Researcher: The target is a DUF3168 domain-containing protein from Bacillales, possibly just one domain of it, and the binder is a nanobody.

Target sequence: MDFEEALRAELGTIAGLTNKVFPLNATEGTKAPYIIYVSSEGVQDKSLLGYLSSKEVDCEINIVQASYGSMKSLTKLVISQIISFIGRNIGENGPFIQNVTYHKPVELYEQEVNLYRCVIDCNFKF

Starting nanobody: EVQLLESGGGEVQPGGSLRLSCAASGFALSDYVNSWYRQAPGKQREWVSVILVSGRATYAESVKGRFTISRDNAKNTLYLQMSSLRAEDTAVYYCTSIDVGVEEDYEPERYWGQGTLVTVKP

The two are predicted to dock like this:
């Protein structure tokens, strides 16, 4: 698996998120809960002996839920999942994750659809 | 002060079983991501299993179906139940924990135990 395939597979193991993890945008008609992720191109590290195999990817993870309380609960589960990547291969034969860092989660309310969203800006080094 | 203390290692016959324990102090294991790692002689340290804050567990392919990670929150203790042990399971086993932080610009810090030796006799 590449990084995005592995990330999607890992997040899809969280209760309620089977087939609810989407790149860029959710499919039409998707009900909460769901996750949308937006990843950027990684930066490949370089060494004196050539290129290292490690890569960095910035990834915005959006957690969408129907209530504030369930959004907070799901956010904690997602953070627990991505922190668990550190020091292992993710997905099925996916990349080895060397480190994960993230900024403080940002919480939003979307009035027009009555949904709650939490945004986590993550960096993965693999 | 944060401490992780492993116990339960020893010598065992092939096909045998052992239960490793990891007593934590200075923090609540239930608020952390908890893992077991192992290092065989002359090899790099490798991940064995992880248990999430939710209690869901994931395993390295080499130990699936033979090892079970669990956590007793009342005793603040992490366990690794090992069964159907093989010679390749001989290693020093380490307990680890990473804080699940929601603070600004989180940089995870992993804490390590001293390790406990498991020897599977040929």
């Amino acid at each position: 698996m590449d990084f995005e395939e592995a990330l999607r597979a890992e997040l899809g193991t969280i209760a309620g998120l089977t087939n609810k993890v989407f790149p860029l945008n959710a499919t039409e008609g998707t009900k909460a809960p769901y996750i949308i992720y937006v990843s950027s191109e990684g930066v490949q590290d370089k060494s004196l002996l050539g290129y290292l195999s490690s890569k960095e990817v910035d990834c915005e993870i959006n957690i969408v839920q129907a209530s504030y309380g369930s959004m907070k609960s799901l956010t904690k589960l997602v953070i627990s999942q991505i922190i668990s990547f550190i020091g292992r291969n993710i997905g099925e034969n996916g990349p080895f994750i060397q480190n994960v860092t993230y900024h403080k989660p940002v919480e939003l309310y979307e009035q027009e659809v009555n949904l709650y969203r939490c945004v986590i800006d993550c960096n993965f080094k693999f | 002060e944060v401490q992780l203390l492993e116990s339960g290692g020893g010598e065992v016959q092939p096909g045998g079983s052992l239960r490793l324990s990891c007593a934590a102090s200075g923090f609540a294991l239930s608020d952390y991501v908890n893992s077991w790692y192992r290092q065989a002689p002359g090899k790099q340290r490798e991940w064995v299993s992880v248990i999430l804050v939710s209690g869901r567990a994931t395993y390295a392919e080499s130990v699936k179906g033979r090892f079970t990670i669990s956590r007793d929150n009342a005793k603040n203790t992490l366990y690794l139940q090992m069964s159907s042990l093989r010679a390749e399971d001989t290693a020093v086993y380490y307990c680890t924990s990473i804080d699940v932080g929601v603070e600004e610009d989180y940089e995870p810090e992993r804490y390590w135990g001293q390790g406990t030796l498991v020897t599977v006799k040929p």

Where does the nanobody sit?

Modeller: The structures here are predictions, and every outcome is computed from their interfaces rather than measured. Numbering runs sequentially along each chain, with no antibody scheme. The site includes a target helix carrying Lys76, Ile79, Ser80, Ile83 and Ser84, the stretch from Ile86 to Arg88, and a strand from Asn99 to Tyr102 that leads into a loop. The nanobody's CDR1 and CDR2 loops meet the helix, its framework meets Ile86 to Arg88, and CDR3 spans helix, strand and loop.

Researcher: Taking that design as the baseline, what does E107D in CDR3 do?

Modeller: E107D is predicted to impair binding. The binder's Glu107 rests against Thr101 on the target strand, and so does aspartate, which has the same charge but is a methylene shorter. The contacts don't explain the drop. Glutamate stays.

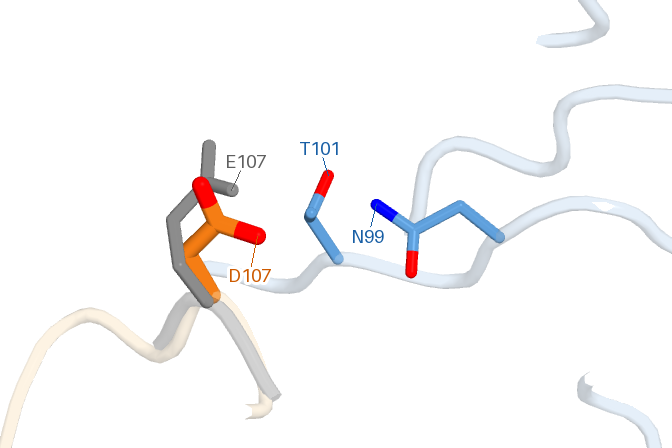
E107D is shown with the old side chain in gray, the new one in orange, and target Asn99 and Thr101 in blue. Throughout, dashed lines are the polar contacts of just the one model drawn; the text follows the consensus of the predictions, so the two can differ.

Researcher: And the same shortening elsewhere in CDR3, E103D?

Modeller: This candidate ranks about level with the baseline and is not kept. Either acid only grazes target Lys104, so there is probably little for the shorter side chain to lose.

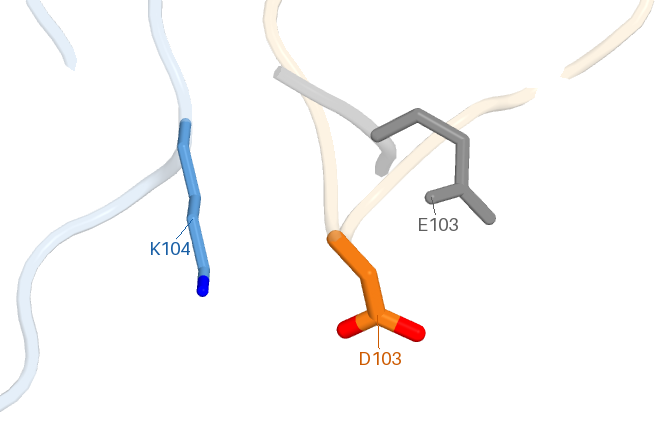
E103D is shown beside target Lys104.

Researcher: What about L52V, in CDR2?

Modeller: L52V is predicted to boost binding greatly. Leucine lies against target Gln81, whereas valine lies against the neighbouring Ser80, and the binder's Val100 also gains contact with Ser80. Valine is shorter and branches nearer the backbone, which plausibly lets both CDR2 and CDR3 settle more snugly on the helix. This candidate becomes the baseline.

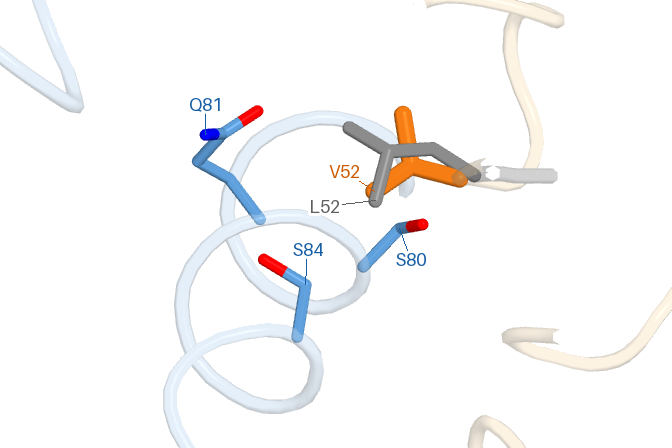
L52V is shown with target Ser80, Gln81 and Ser84.

Researcher: How does E103D fare with Val52 in place?

Modeller: Predicted binding is again essentially unchanged. Both side chains still just brush target Lys104, and the baseline keeps Glu103.

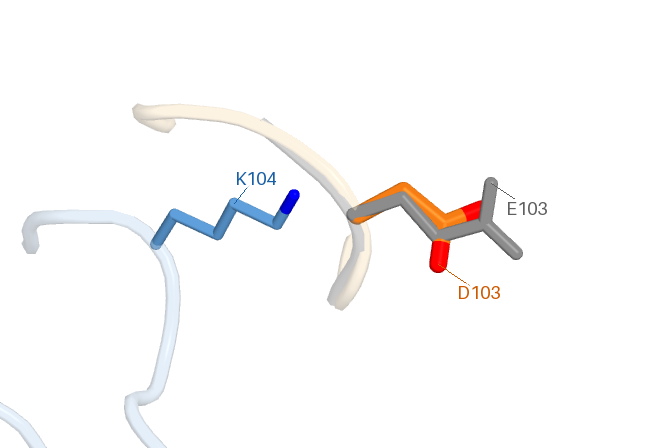
E103D appears next to target Lys104.

Researcher: And E107D on this baseline?

Modeller: Here it ranks about the same. Aspartate keeps the contact with target Thr101 and adds a hydrogen bond to target Asn99. That bond may offset whatever the shortening costs in the starting design; the effect of a change can depend on the surrounding sequence. Glu107 remains.

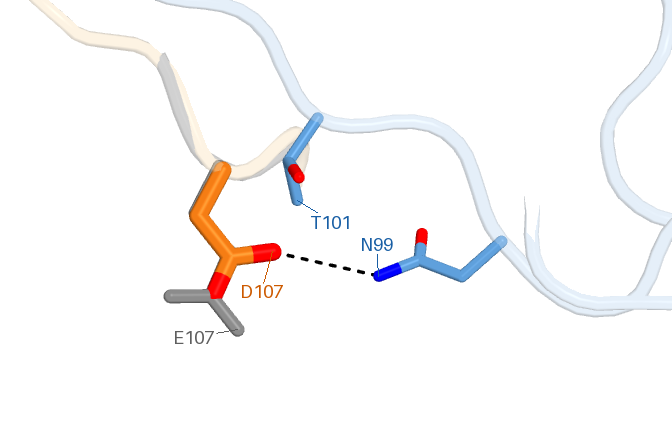
E107D appears with target Asn99 and Thr101.

Researcher: What does E104T do in CDR3?

Modeller: It is expected to leave affinity much as it is. In this baseline the binder's Glu104 hardly reaches the target's Lys104, and neither does threonine make much contact. Since removing the negative charge costs nothing evident, attraction between those residues seems unimportant. The change is not carried forward.

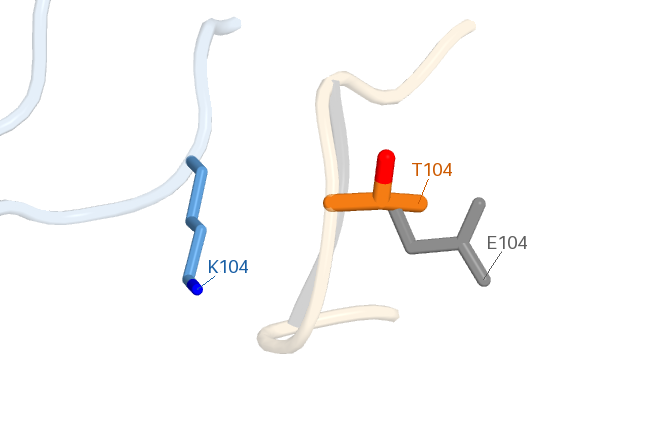
E104T is drawn beside target Lys104.

Researcher: How about V33P, in CDR1?

Modeller: V33P is predicted to destabilize the complex. Proline sits on target Ser80, Ile83 and Ser84 just as valine does, but contacts shift around it. The binder's Val50 moves from target Ser84 to Arg88, its Asp31 loses a salt bridge to target Lys76, and its Ile98 leaves target Ile86. Proline restricts the backbone and lacks an amide hydrogen, so it may distort how this region meets the helix. Val33 stays.

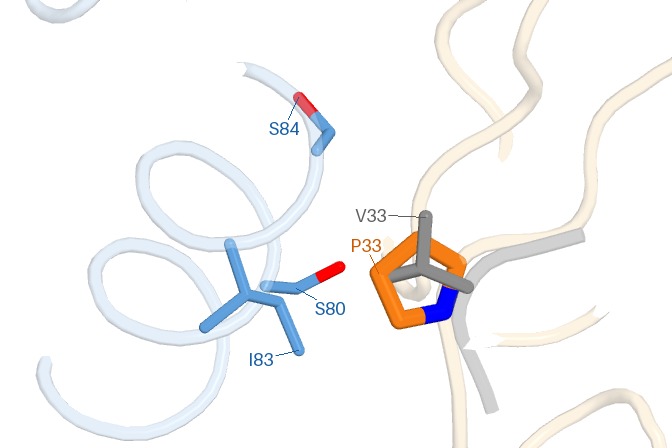
V33P is shown against target Ser80, Ile83 and Ser84.

Researcher: Back in CDR3, what happens with E104D?

Modeller: The ranking hardly moves. Aspartate makes closer contact with target Lys104 than glutamate does and hydrogen-bonds to its backbone. Meanwhile the binder's Asp31 loses its salt bridge, and its Val102 and Asp105 stop packing against target Ile79 and His103, respectively. Gains and losses may cancel, and the baseline stands.

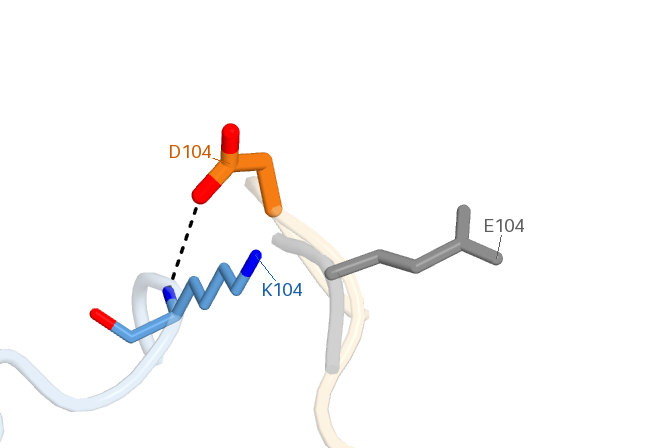
E104D is drawn with target Lys104.

Researcher: And a large aromatic residue there, E104W?

Modeller: That is expected to reduce affinity. Like glutamate, tryptophan only skims target Lys104, and it does no more with His103. The binder's adjacent Asp105 also loses its hydrogen bond to the backbone of target Lys104. Given that the smaller threonine and aspartate are tolerated, the likely trouble is a bulky ring that disturbs the loop without finding a surface to cover. Glu104 is retained.

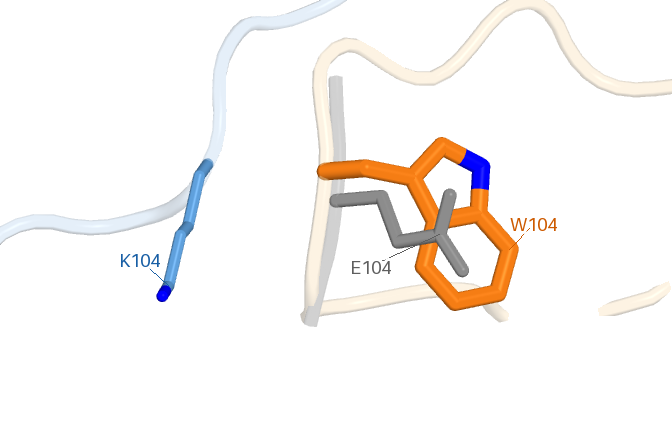
E104W is shown near target Lys104.

Researcher: What does V53L do in CDR2?

Modeller: It ranks on a par with the baseline. Both residues lie against target Ser80 and make a backbone hydrogen bond to it, which does not call for a particular side chain. The binder's Asp31 and Ile98 lose their contacts with target Lys76 and Ile86 at no apparent cost, suggesting that those losses alone don't explain the V33P result. Val53 stays.

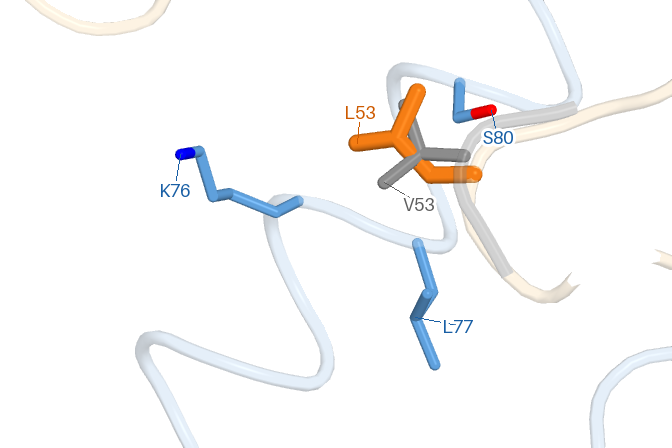
V53L appears with target Lys76, Leu77 and Ser80.

Researcher: What about G101R, in CDR3?

Modeller: G101R is predicted to improve binding. Arginine keeps glycine's backbone hydrogen bond to target Tyr102 and adds no contact of its own. Instead, the binder's Val102 gains contact with target Lys76, and its Glu103 forms a salt bridge with target Lys72. In exchange, the binder's Ile98 and Pro108 come away from target Ile86 and Val100, and its Asp105 loses a hydrogen bond to target His103. The benefit therefore looks indirect: replacing flexible glycine may favor a loop shape that leans toward the helix. The baseline now carries both L52V and G101R.

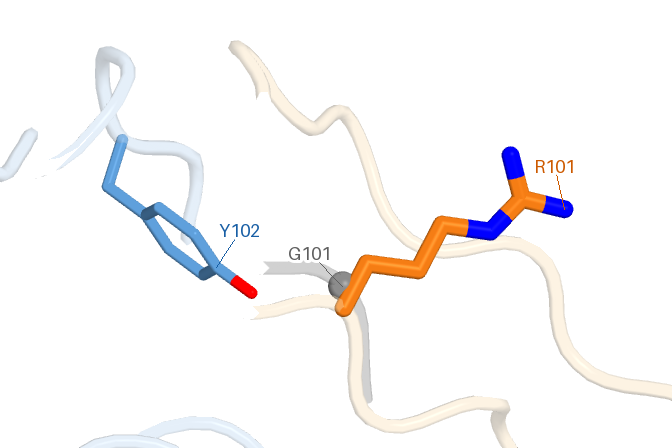
G101R is drawn beside target Tyr102.

Researcher: Further along that loop, how does Y106P fare?

Modeller: It is predicted to diminish binding sharply. The binder's Tyr106 nestles against target Ile83 and Tyr102, linking helix and strand, and pairs backbone to backbone with Tyr102 through a hydrogen bond. Proline loses that bond and makes only glancing contact with target Val100, Thr101 and Tyr102. The salt bridges from the binder's Asp31 and Glu103 go too, as does the packing of its Asp105 against target His103. Proline has neither an aromatic ring nor an amide hydrogen, and both absences could matter, though this candidate cannot separate them. Tyr106 is kept.

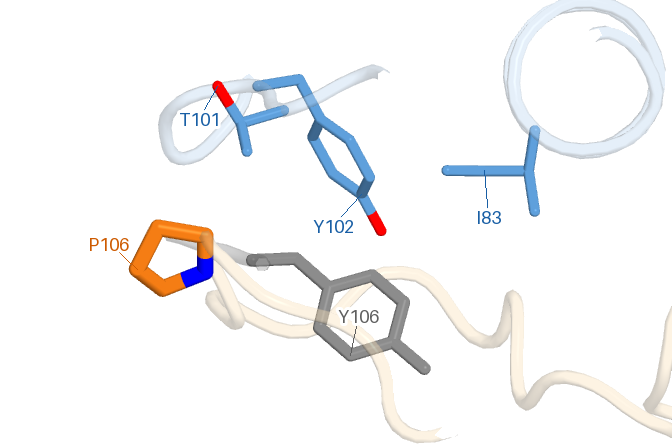
Y106P is shown with target Ile83, Thr101 and Tyr102.

Researcher: What does V100T do, also in CDR3?

Modeller: The predicted stability of the complex is about the same. Threonine resembles valine in shape, with a hydroxyl replacing a methyl, and it too rests on target Ser80 and Ile83. Shape may count for more here than being strictly nonpolar. The binder's Asp31 again loses its salt bridge without evident penalty. The baseline keeps valine.

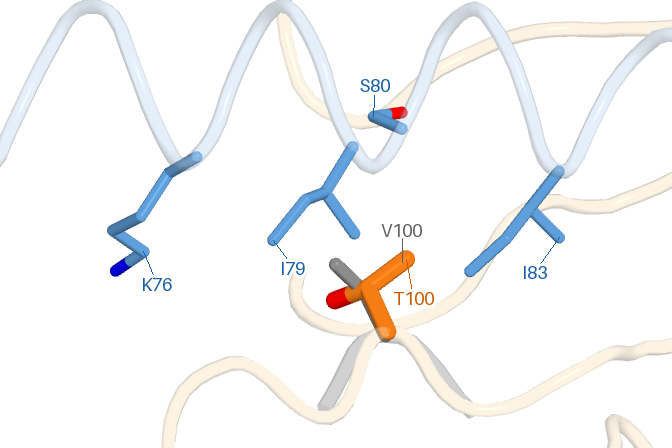
V100T is drawn among target Lys76, Ile79, Ser80 and Ile83.

Researcher: And the same swap nearby, V102T?

Modeller: Expected affinity holds roughly steady. Threonine preserves valine's contacts with target Lys76 and Ile79, presumably because it fills a similar space. In CDR2, the binder's Arg56 loses its hydrogen bond to target Thr13, apparently with little consequence. This change is not adopted.

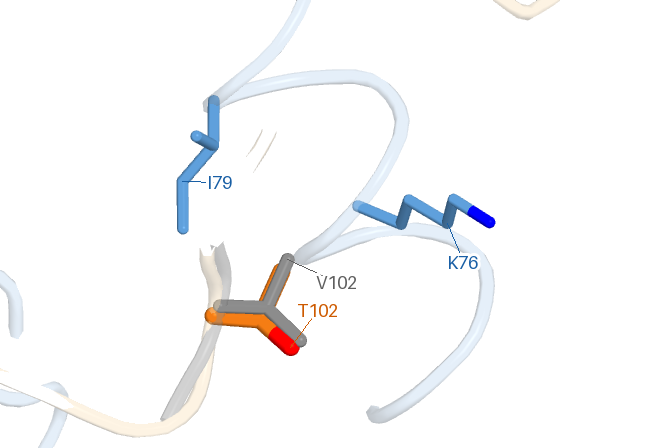
V102T appears beside target Lys76 and Ile79.

Researcher: What does E103D do with Arg101 present?

Modeller: It ranks about the same as the baseline. Glu103 now has a salt bridge to target Lys72, which the shorter aspartate gives up, merely brushing target Lys104. That suggests the bridge is not the main source of the G101R gain. Surface salt bridges often contribute little, because water also stabilizes the separated charges. Glu103 stays.

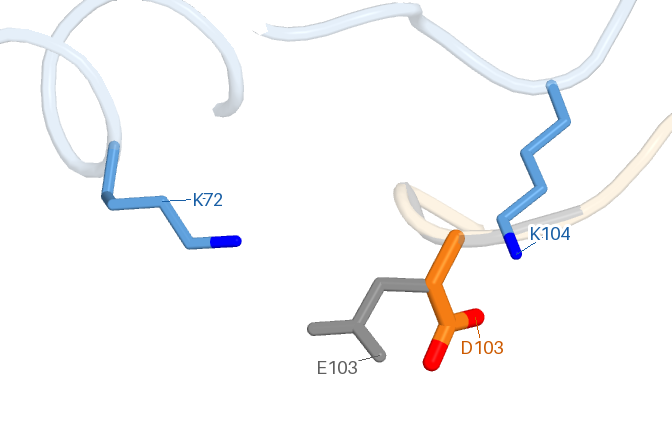
E103D is shown with target Lys72 and Lys104.

Researcher: Which design ranks best overall?

Modeller: The one carrying L52V and G101R. It ranks far better than the start, and its interface is predicted with confidence.

Its sequence is: EVQLLESGGGEVQPGGSLRLSCAASGFALSDYVNSWYRQAPGKQREWVSVIVVSGRATYAESVKGRFTISRDNAKNTLYLQMSSLRAEDTAVYYCTSIDVRVEEDYEPERYWGQGTLVTVKP

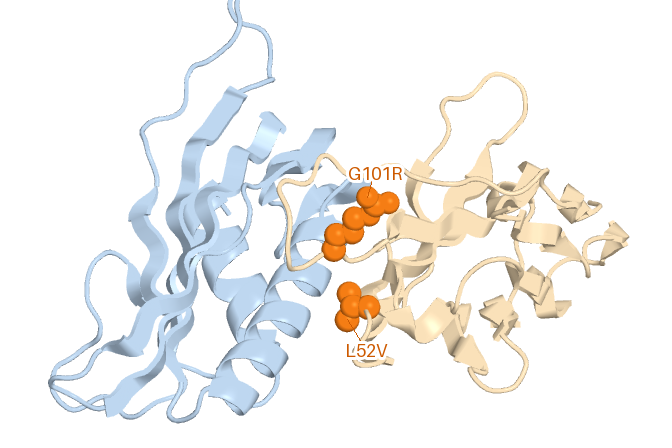
The whole complex is shown with the target in pale blue, the binder in pale orange, and the side chains from L52V and G101R as orange spheres.

Researcher: So what does this target want from a binder?

Modeller: The predictions favor compact side chains against the target helix around Ser80, Ile83 and Ser84, supplied by binder valines at 33, 50, 52, 53 and 100, alongside Ile98. Valine is strongly preferred to leucine at 52, whereas 53 accepts either, and threonine can stand in at 100 or 102.

Along the target strand, they favor a CDR3 that makes backbone hydrogen bonds to Tyr102, with arginine rather than glycine at binder position 101 and Tyr106 reaching across to the helix. The binder's Tyr37 and Arg110 hydrogen-bond to the target backbone around Ile86, and its Trp47 lies against target Arg88, though no candidate tests those positions.

They disfavor proline at binder positions 33 and especially 106, and tryptophan at 104. Glutamate is the safer choice at 107, since aspartate is at best neutral. The salt bridges to target Lys72 and Lys76 each appear dispensable, so the predictions put close fit on the helix and pairing with the strand ahead of those charge pairs.